# Mutating a minibinder against a cotton cystatin

The target is a cystatin domain-containing protein from Gossypium (cotton), possibly just one domain of it: MGKDALIEGWTSIKNIKDPHVTEITEFAVDEHNTQLKGSLKLEEVVKGETQVISGINYKLVLQAKDGTADNSYEAVVWEKAWLKFRKLTSFTLVKG

The starting design is a helical minibinder of 87 residues: SAEEELYRELERLRRRGGFTAEPRARFERTMARLLGENGSEVMIEAVADTLERAFEAGSDESLRRFAALFDEGEQRFLIRVLREVLQ

The two are predicted to dock like this:
């Protein structure tokens, strides 16, 4: 029987090129730069997942240029779009 | 409560055959129309995918857990959407 159904789970984003995905990712990079006085430049959103729980959490794998280096990062953004609310909750370098 | 009202609309949808392709398409179109600029395909798809998972589990508990994922305003919005789907 389907006990512990994980309806709160993460689901892959089918269209990673969705303009809203780009918008959320740009917000994450900009917020990270502001908080850490960095200068990352978003190059590409590689993949992502959504989780619906009191709004939507986006977990995004992105590539950004740090000076001359290309690095991969994972960002988590919590959004309540109908309140025009966003919060960067995690931004980490993805280890190789 | 809004949570209980949402659950009852979900139960009605289950009695009507569940969240299959046609009701899902109506749900997505209705959300897009009602949200206007505040809606996006990725957001609407995320909610629809979550609802689909709740219906795949098929229990009263799964539908109640879906309803509990949302705050009162979101619950009232989803009630409005589901009532249009069920017309």
């Amino acid at each position: 029987m389907g006990k512990d159904a994980l309806i709160e789970g993460w689901t892959s984003i089918k269209n990673i090129k969705d303009p809203h995905v780009t918008e959320i990712t740009e917000f994450a990079v900009d917020e990270h730069n502001t908080q850490l006085k960095g200068s990352l430049k978003l190059e590409e959103v590689v993949k992502g997942e959504t989780q619906v729980i009191s709004g939507i959490n986006y977990k995004l794998v992105l590539q950004a240029k740090d000076g001359t280096a290309d690095n991969s990062y994972e960002a988590v953004v919590w959004e309540k779009a109908w309140l025009k609310f966003r919060k960067l909750t995690s931004f980490t370098l993805v280890k190789g | 409560s809004a949570e209980e009202e949402l659950y009852r609309e979900l139960e009605r949808l289950r009695r009507r055959g569940g969240f299959t392709a046609e009701p899902r398409a109506r749900f997505e179109r209705t959300m897009a129309r009602l949200l206007g600029e505040n809606g996006s395909e990725v957001m609407i798809e995320a909610v629809a995918d979550t609802l689909e998972r709740a219906f795949e589990a098929g229990s009263d508990e799964s539908l109640r857990r879906f309803a509990a994922l949302f705050d009162e305003g979101e619950q009232r919005f989803l009630i409005r959407v589901l009532r249009e789907v069920l017309q």

The site on the target combines nonpolar and aromatic side chains, including Ile7, Val52, Ile56, Tyr58 and Trp82, with charged ones such as Glu8, Lys14 and Lys80. The binder meets it mainly with its third, fourth and fifth helices and nearby loops.

All structures and binding effects here are inferred by computation, not observed in experiments. Each trial mutates the parent, meaning the best binder so far, and is judged against it.

## Trial 1: Asn38 to Glu and Thr50 to Ala

The binder's Asn38, in a loop, grazes target Ala81 and Lys84, while its Thr50, in helix 3, rests against target Ile7 and Val52. Mutating them to Glu and Ala is predicted to be harmful. The variant cannot be placed reliably on the target. Ala may leave a gap at the nonpolar patch, but either mutation could be responsible.

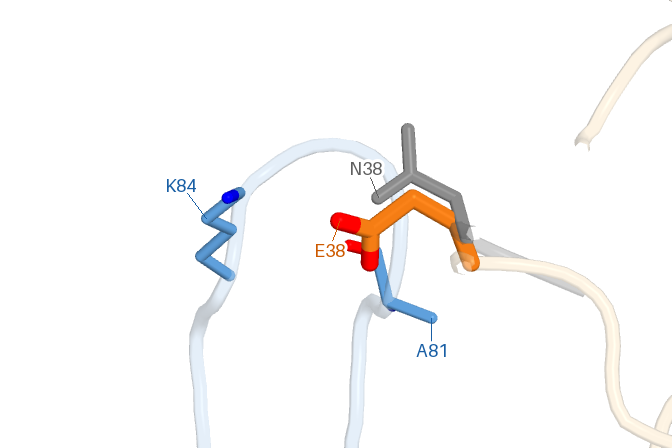
Asn38 to Glu near target Ala81 and Lys84, with the old side chain in gray, the new one in orange and target residues in blue. Only one of the repeated predictions is pictured each time, with dashes for its possible hydrogen bonds; the discussion ignores those that don't recur across predictions.

## Trial 2: Gly73 to Glu

Gly73, in helix 5, only brushes target Trp82. A Glu here is predicted to be harmless but no improvement, so the parent stays. The new side chain finds no lasting partner, and a backbone hydrogen bond from binder Leu69 to target Ser54 disappears without evident cost.

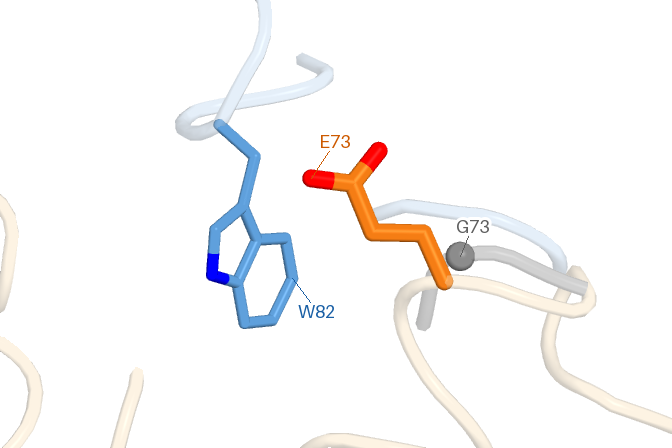
Gly73 to Glu beside target Trp82.

## Trial 3: Leu69 to Gln and Phe70 to Arg

Leu69, in helix 4, touches target Ile7 and Glu8 and hydrogen-bonds through its backbone to target Ser54. Phe70, in the following loop, leans on target Val52. The calculation disfavors replacing them with Gln and Arg. No dependable binding geometry emerges, plausibly because polar side chains are poor partners for this largely greasy surface.

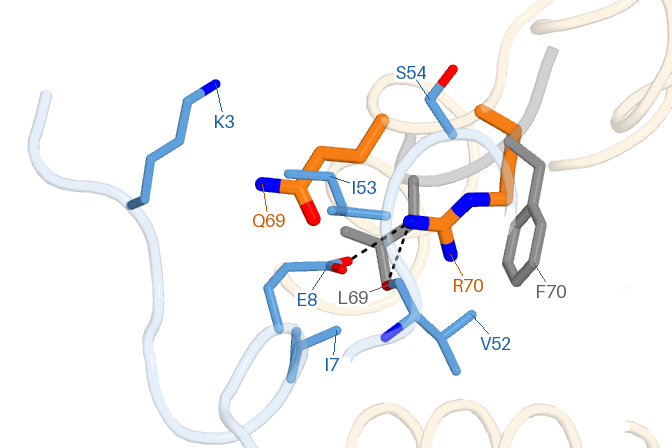
Leu69 to Gln and Phe70 to Arg, with target Ile7, Glu8, Val52 and Ser54.

## Trial 4: Ala46 to Leu and Glu74 to Asp

Ala46, in helix 3, sits against the target's Thr50. Glu74, in helix 5, hydrogen-bonds to target Trp82 and the backbone of target Gly55. Together, Leu and Asp are expected to hurt badly. The binder's position becomes uncertain. Leu may crowd a tight spot, or the shorter Asp may fail to reach its partners.

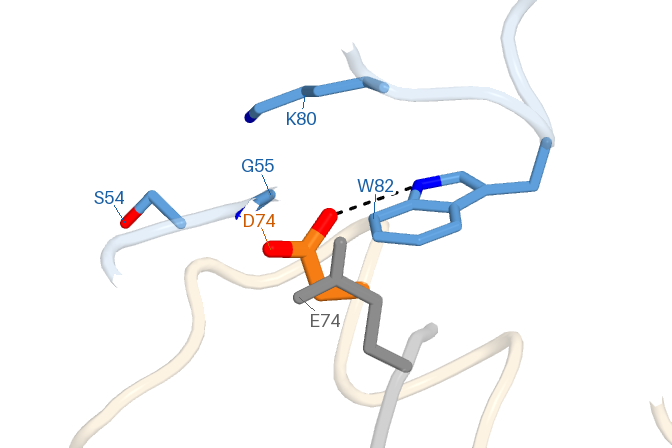
Glu74 to Asp among target Ser54, Gly55, Lys80 and Trp82.

## Trial 5: Met43 to Tyr

Met43, in helix 3, contacts target Ile56. Tyr is strongly favored by the calculation, and this variant becomes the parent.

The ring keeps the Ile56 contact and also reaches target Trp82. Elsewhere, binder Asn38 settles against target Ala81 and binder Val47 against target Val52, although binder Val42 gives up target Ile13, His20 and a backbone hydrogen bond to target Asp18. A broad, rigid ring probably fills the space by Ile56 and Trp82 better than flexible Met does.

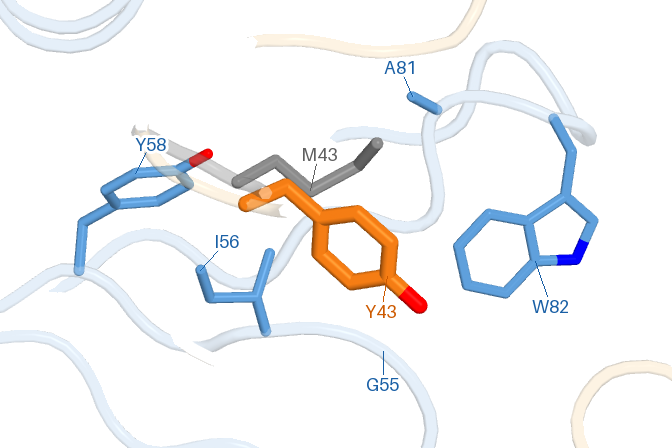
Met43 to Tyr, with target Ile56, Tyr58, Ala81 and Trp82.

## Trial 6: Tyr43 to Glu and Asp71 to Arg

Tyr43 lies against target Ile56 and Trp82, and the binder's loop residue Asp71 forms a salt bridge with target Lys80. Switching to Glu and Arg is predicted to be very harmful. No trustworthy complex results, and both mutations are suspects: one puts charge on a hydrophobic patch, while the other sets a positive group beside a lysine.

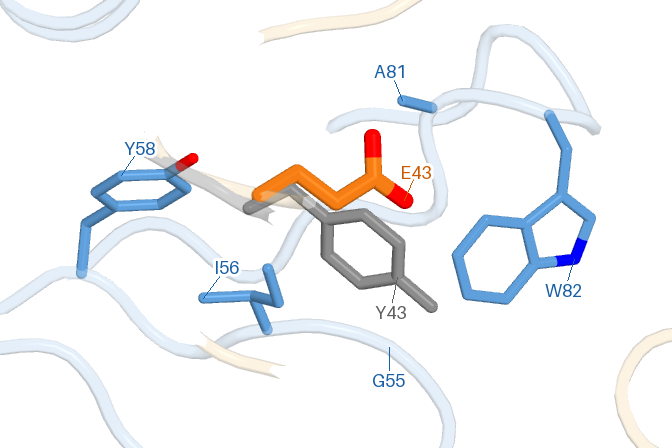
Tyr43 to Glu, with target Ile56, Tyr58 and Trp82.

## Trial 7: Thr30 to Val and Tyr43 to Met

Thr30, in helix 2, has no regular contact with the target, whereas Tyr43 spans target Ile56 and Trp82. The calculation strongly disfavors the Val and Met pair. Val30 also stays off the target, and Met43 reaches only Ile56. Binder Val42 regains its earlier contacts, while binder Asn38 and Val47 lose packing. This largely reverses trial 5, so the missing ring is the likely cause.

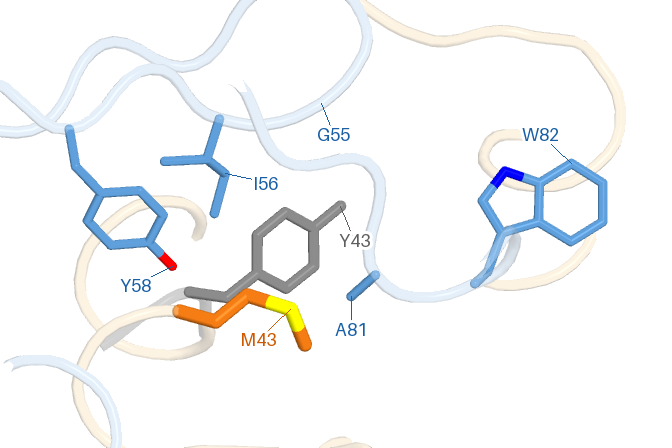
Tyr43 to Met near target Ile56, Ala81 and Trp82.

## Trial 8: Ser40 to Trp and Val42 to Phe

Ser40, in a loop, touches target His20, and Val42, in helix 3, touches target Asp18. Installing Trp and Phe is expected to hurt considerably.

Phe42 spreads across target Asp18, His20, Val21, Thr50, Ile56 and Tyr58, and Trp40 meets target Trp82. Meanwhile, binder Asn38 loses its hold on target Ala81, Trp82 and Lys84. The bulky rings may displace that loop, a reminder that added contact need not improve a design.

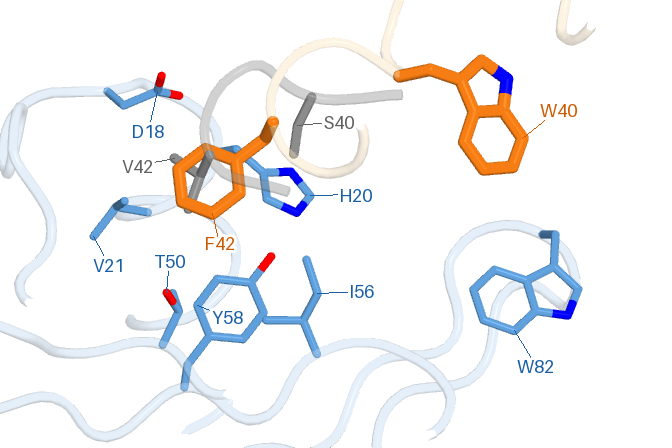
Ser40 to Trp and Val42 to Phe, with target Asp18, His20, Tyr58 and Trp82.

## Trial 9: Arg53 to Glu

From helix 3, Arg53 touches target Ala5 and hydrogen-bonds to target Thr11 and the backbone of target Leu6 and Ile7. Reversing its charge with Glu is predicted to be severely harmful. The binder no longer adopts a clear orientation. Glu is shorter and cannot donate hydrogen bonds to backbone carbonyls as Arg can, which may explain the loss.

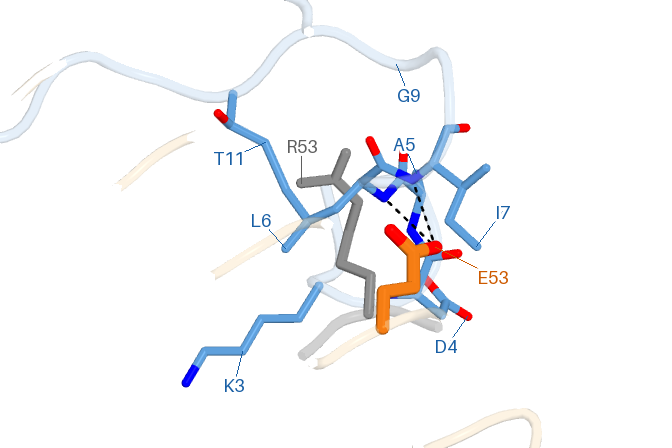
Arg53 to Glu beside target Ala5, Leu6, Ile7 and Thr11.

## Trial 10: Ala57 to Glu

Ala57, farther along helix 3, makes no sustained contact with the target. The calculation neither favors nor disfavors Glu, and the parent is kept. Glu57 finds no partner either, which probably explains why its charge is tolerated.

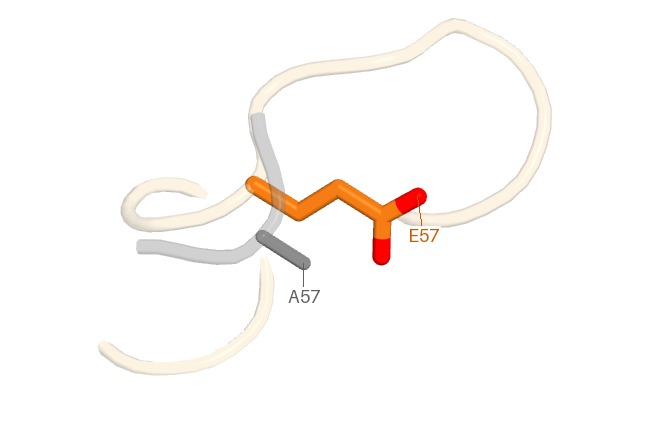
Ala57 to Glu, with no target residue close enough to draw.

## Trial 11: Leu69 to Met

Leu69 nestles against target Ile7 and Glu8, its backbone bonded to that of target Ser54. Exchanging it for Met is expected to hurt a great deal. There is no reliable complex to inspect, but Met is also hydrophobic, so the position seems to need a particular shape as well.

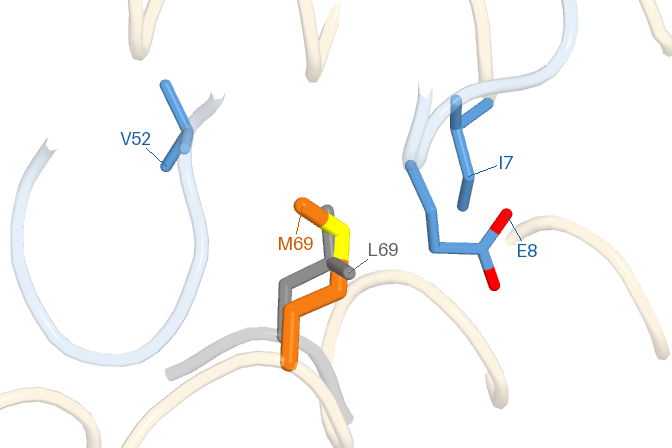
Leu69 to Met, with target Ile7, Glu8 and Val52.

## Trial 12: Asn38 to Gln and Arg53 to Phe

In the parent, Asn38 touches target Ala81 and Trp82 and hydrogen-bonds to target Lys84, while Arg53 bonds to target Leu6, Ile7 and Thr11. The move to Gln and Phe is disfavored by the calculation.

Gln38 only skims the old partners, and Phe53 rests on target Leu6 and Thr11 without hydrogen bonds. Binder Arg65 gains contacts with target Asp4 and Ile7, apparently too little to compensate. Lost hydrogen bonding at either position could be the cause.

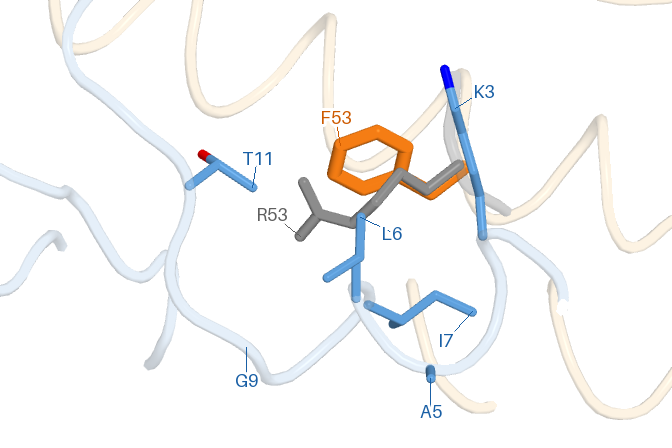
Arg53 to Phe near target Ala5, Leu6, Ile7 and Thr11.

## Trial 13: Ala54 to Tyr

Ala54, in helix 3, makes glancing contact with target Ile7. Tyr in its place is predicted to be highly harmful. The binding geometry is left unresolved, perhaps because a large ring has no room between this helix and the target.

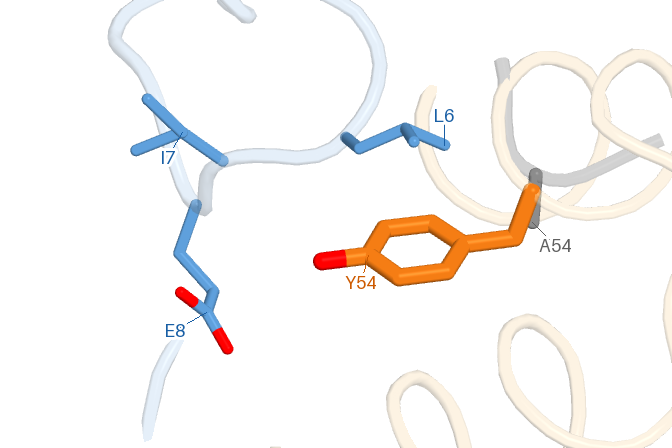
Ala54 to Tyr beside target Leu6, Ile7 and Glu8.

## Trial 14: Leu69 to Val

Here Val replaces the Leu69 that touches target Ile7 and Glu8. The calculation heavily disfavors it. Val69 keeps Glu8 and the backbone bond to target Ser54 but loses Ile7. Binder Asn38 also lets go of target Trp82 and Lys84, while binder Arg53 and Arg65 gain packing with target Leu6 and Asp4, respectively. As with Met, a mismatch in shape is the likely problem.

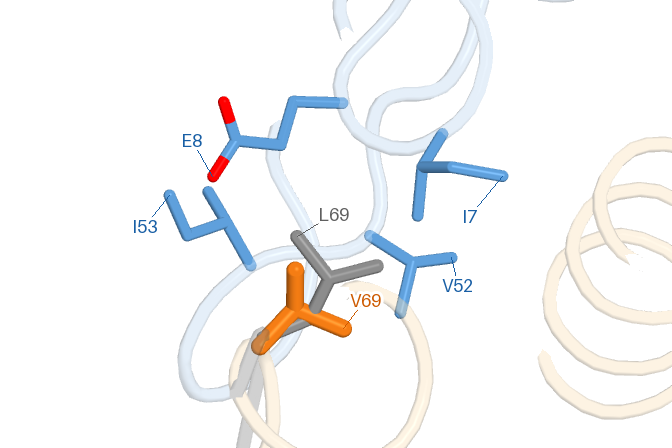
Leu69 to Val, with target Ile7, Glu8, Val52 and Ile53.

## Trial 15: Glu11 to Leu and Tyr43 to Pro

Glu11, in helix 1, has no persistent target partner, and Tyr43 engages target Ile56 and Trp82. Changing them to Leu and Pro is expected to hurt sharply. No convincing arrangement is found. Pro is the likelier culprit, since it removes the aromatic ring and can distort a helix, though it is not tested alone.

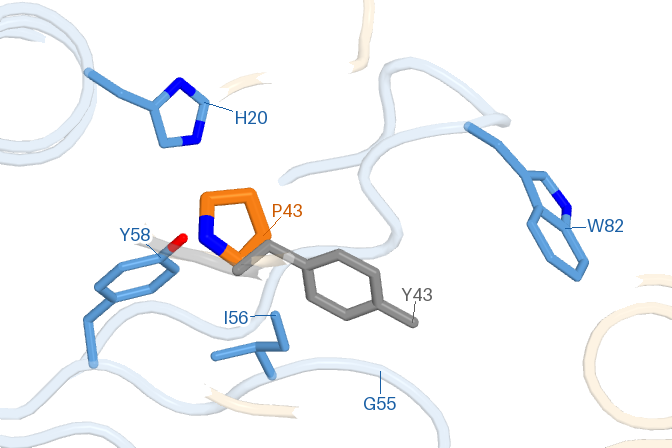
Tyr43 to Pro among target His20, Ile56, Tyr58 and Trp82.

## Trial 16: Glu3 to Arg and Glu52 to Gln

Neither Glu3, in helix 1, nor Glu52, in helix 3, consistently touches the target. Mutating them to Arg and Gln is predicted to be helpful, and both are carried forward.

The new side chains also stay off the target, although binder Val42 gains target His20 and Tyr58, and binder Arg53 settles against target Leu6. Direct contacts do not explain the gain. A less negative binder may suit the target's acidic residues, but neither mutation can be credited alone.

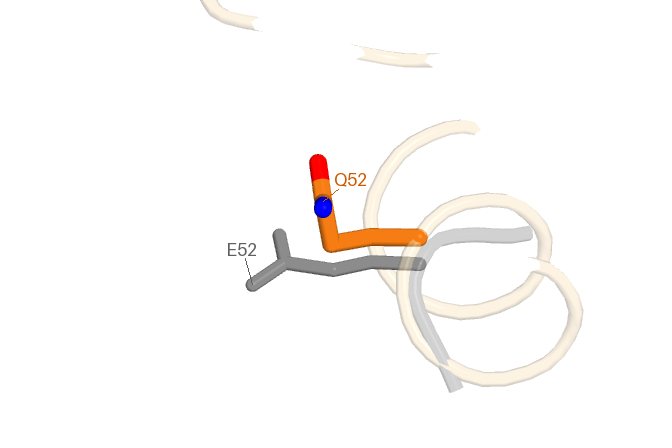
Glu52 to Gln, with no target residue near enough to show.

## The final design: Glu3 to Arg, Met43 to Tyr and Glu52 to Gln

The best design overall has a confidently modelled interface and is strongly favored over the start: SAREELYRELERLRRRGGFTAEPRARFERTMARLLGENGSEVYIEAVADTLQRAFEAGSDESLRRFAALFDEGEQRFLIRVLREVLQ

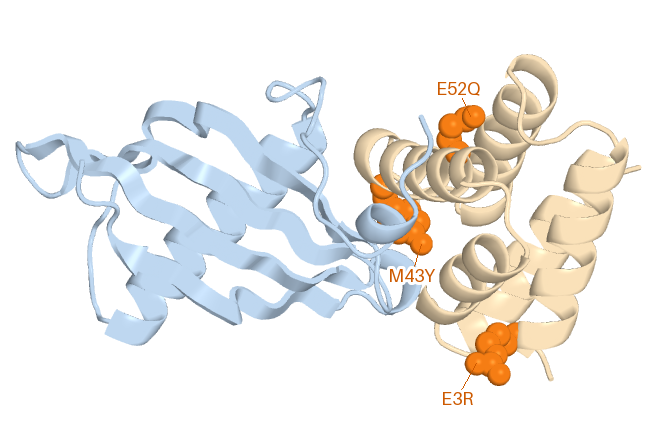
The whole final complex, with the target in pale blue, the binder in pale orange and side chains that differ from the start as orange spheres.

## What this target wants from a binder

The predictions most clearly favor an aromatic Tyr at binder position 43, against target Ile56 and Trp82. They also favor keeping Leu69 near target Glu8 and Ser54, and Arg53 beside target Leu6. Position 54, facing target Ile7, appears to need a small side chain.

Paired mutations give less certain support for keeping the binder's compact Ser40, Val42, Ala46 and Thr50, nonpolar Phe70, and hydrogen-bonding Asn38 and Glu74. Complementary charges complete the modelled interface: binder Glu45 and Asp49 meet target Lys14, binder Asp71 and Glu37 meet target Lys80 and Lys84 respectively, and binder Arg65 meets target Asp4 and Glu8.

The predictions argue against placing charge on the hydrophobic patches, reversing the charge at binder position 53, adding large rings at 54 or at 40 and 42 together, and making even conservative swaps at 69.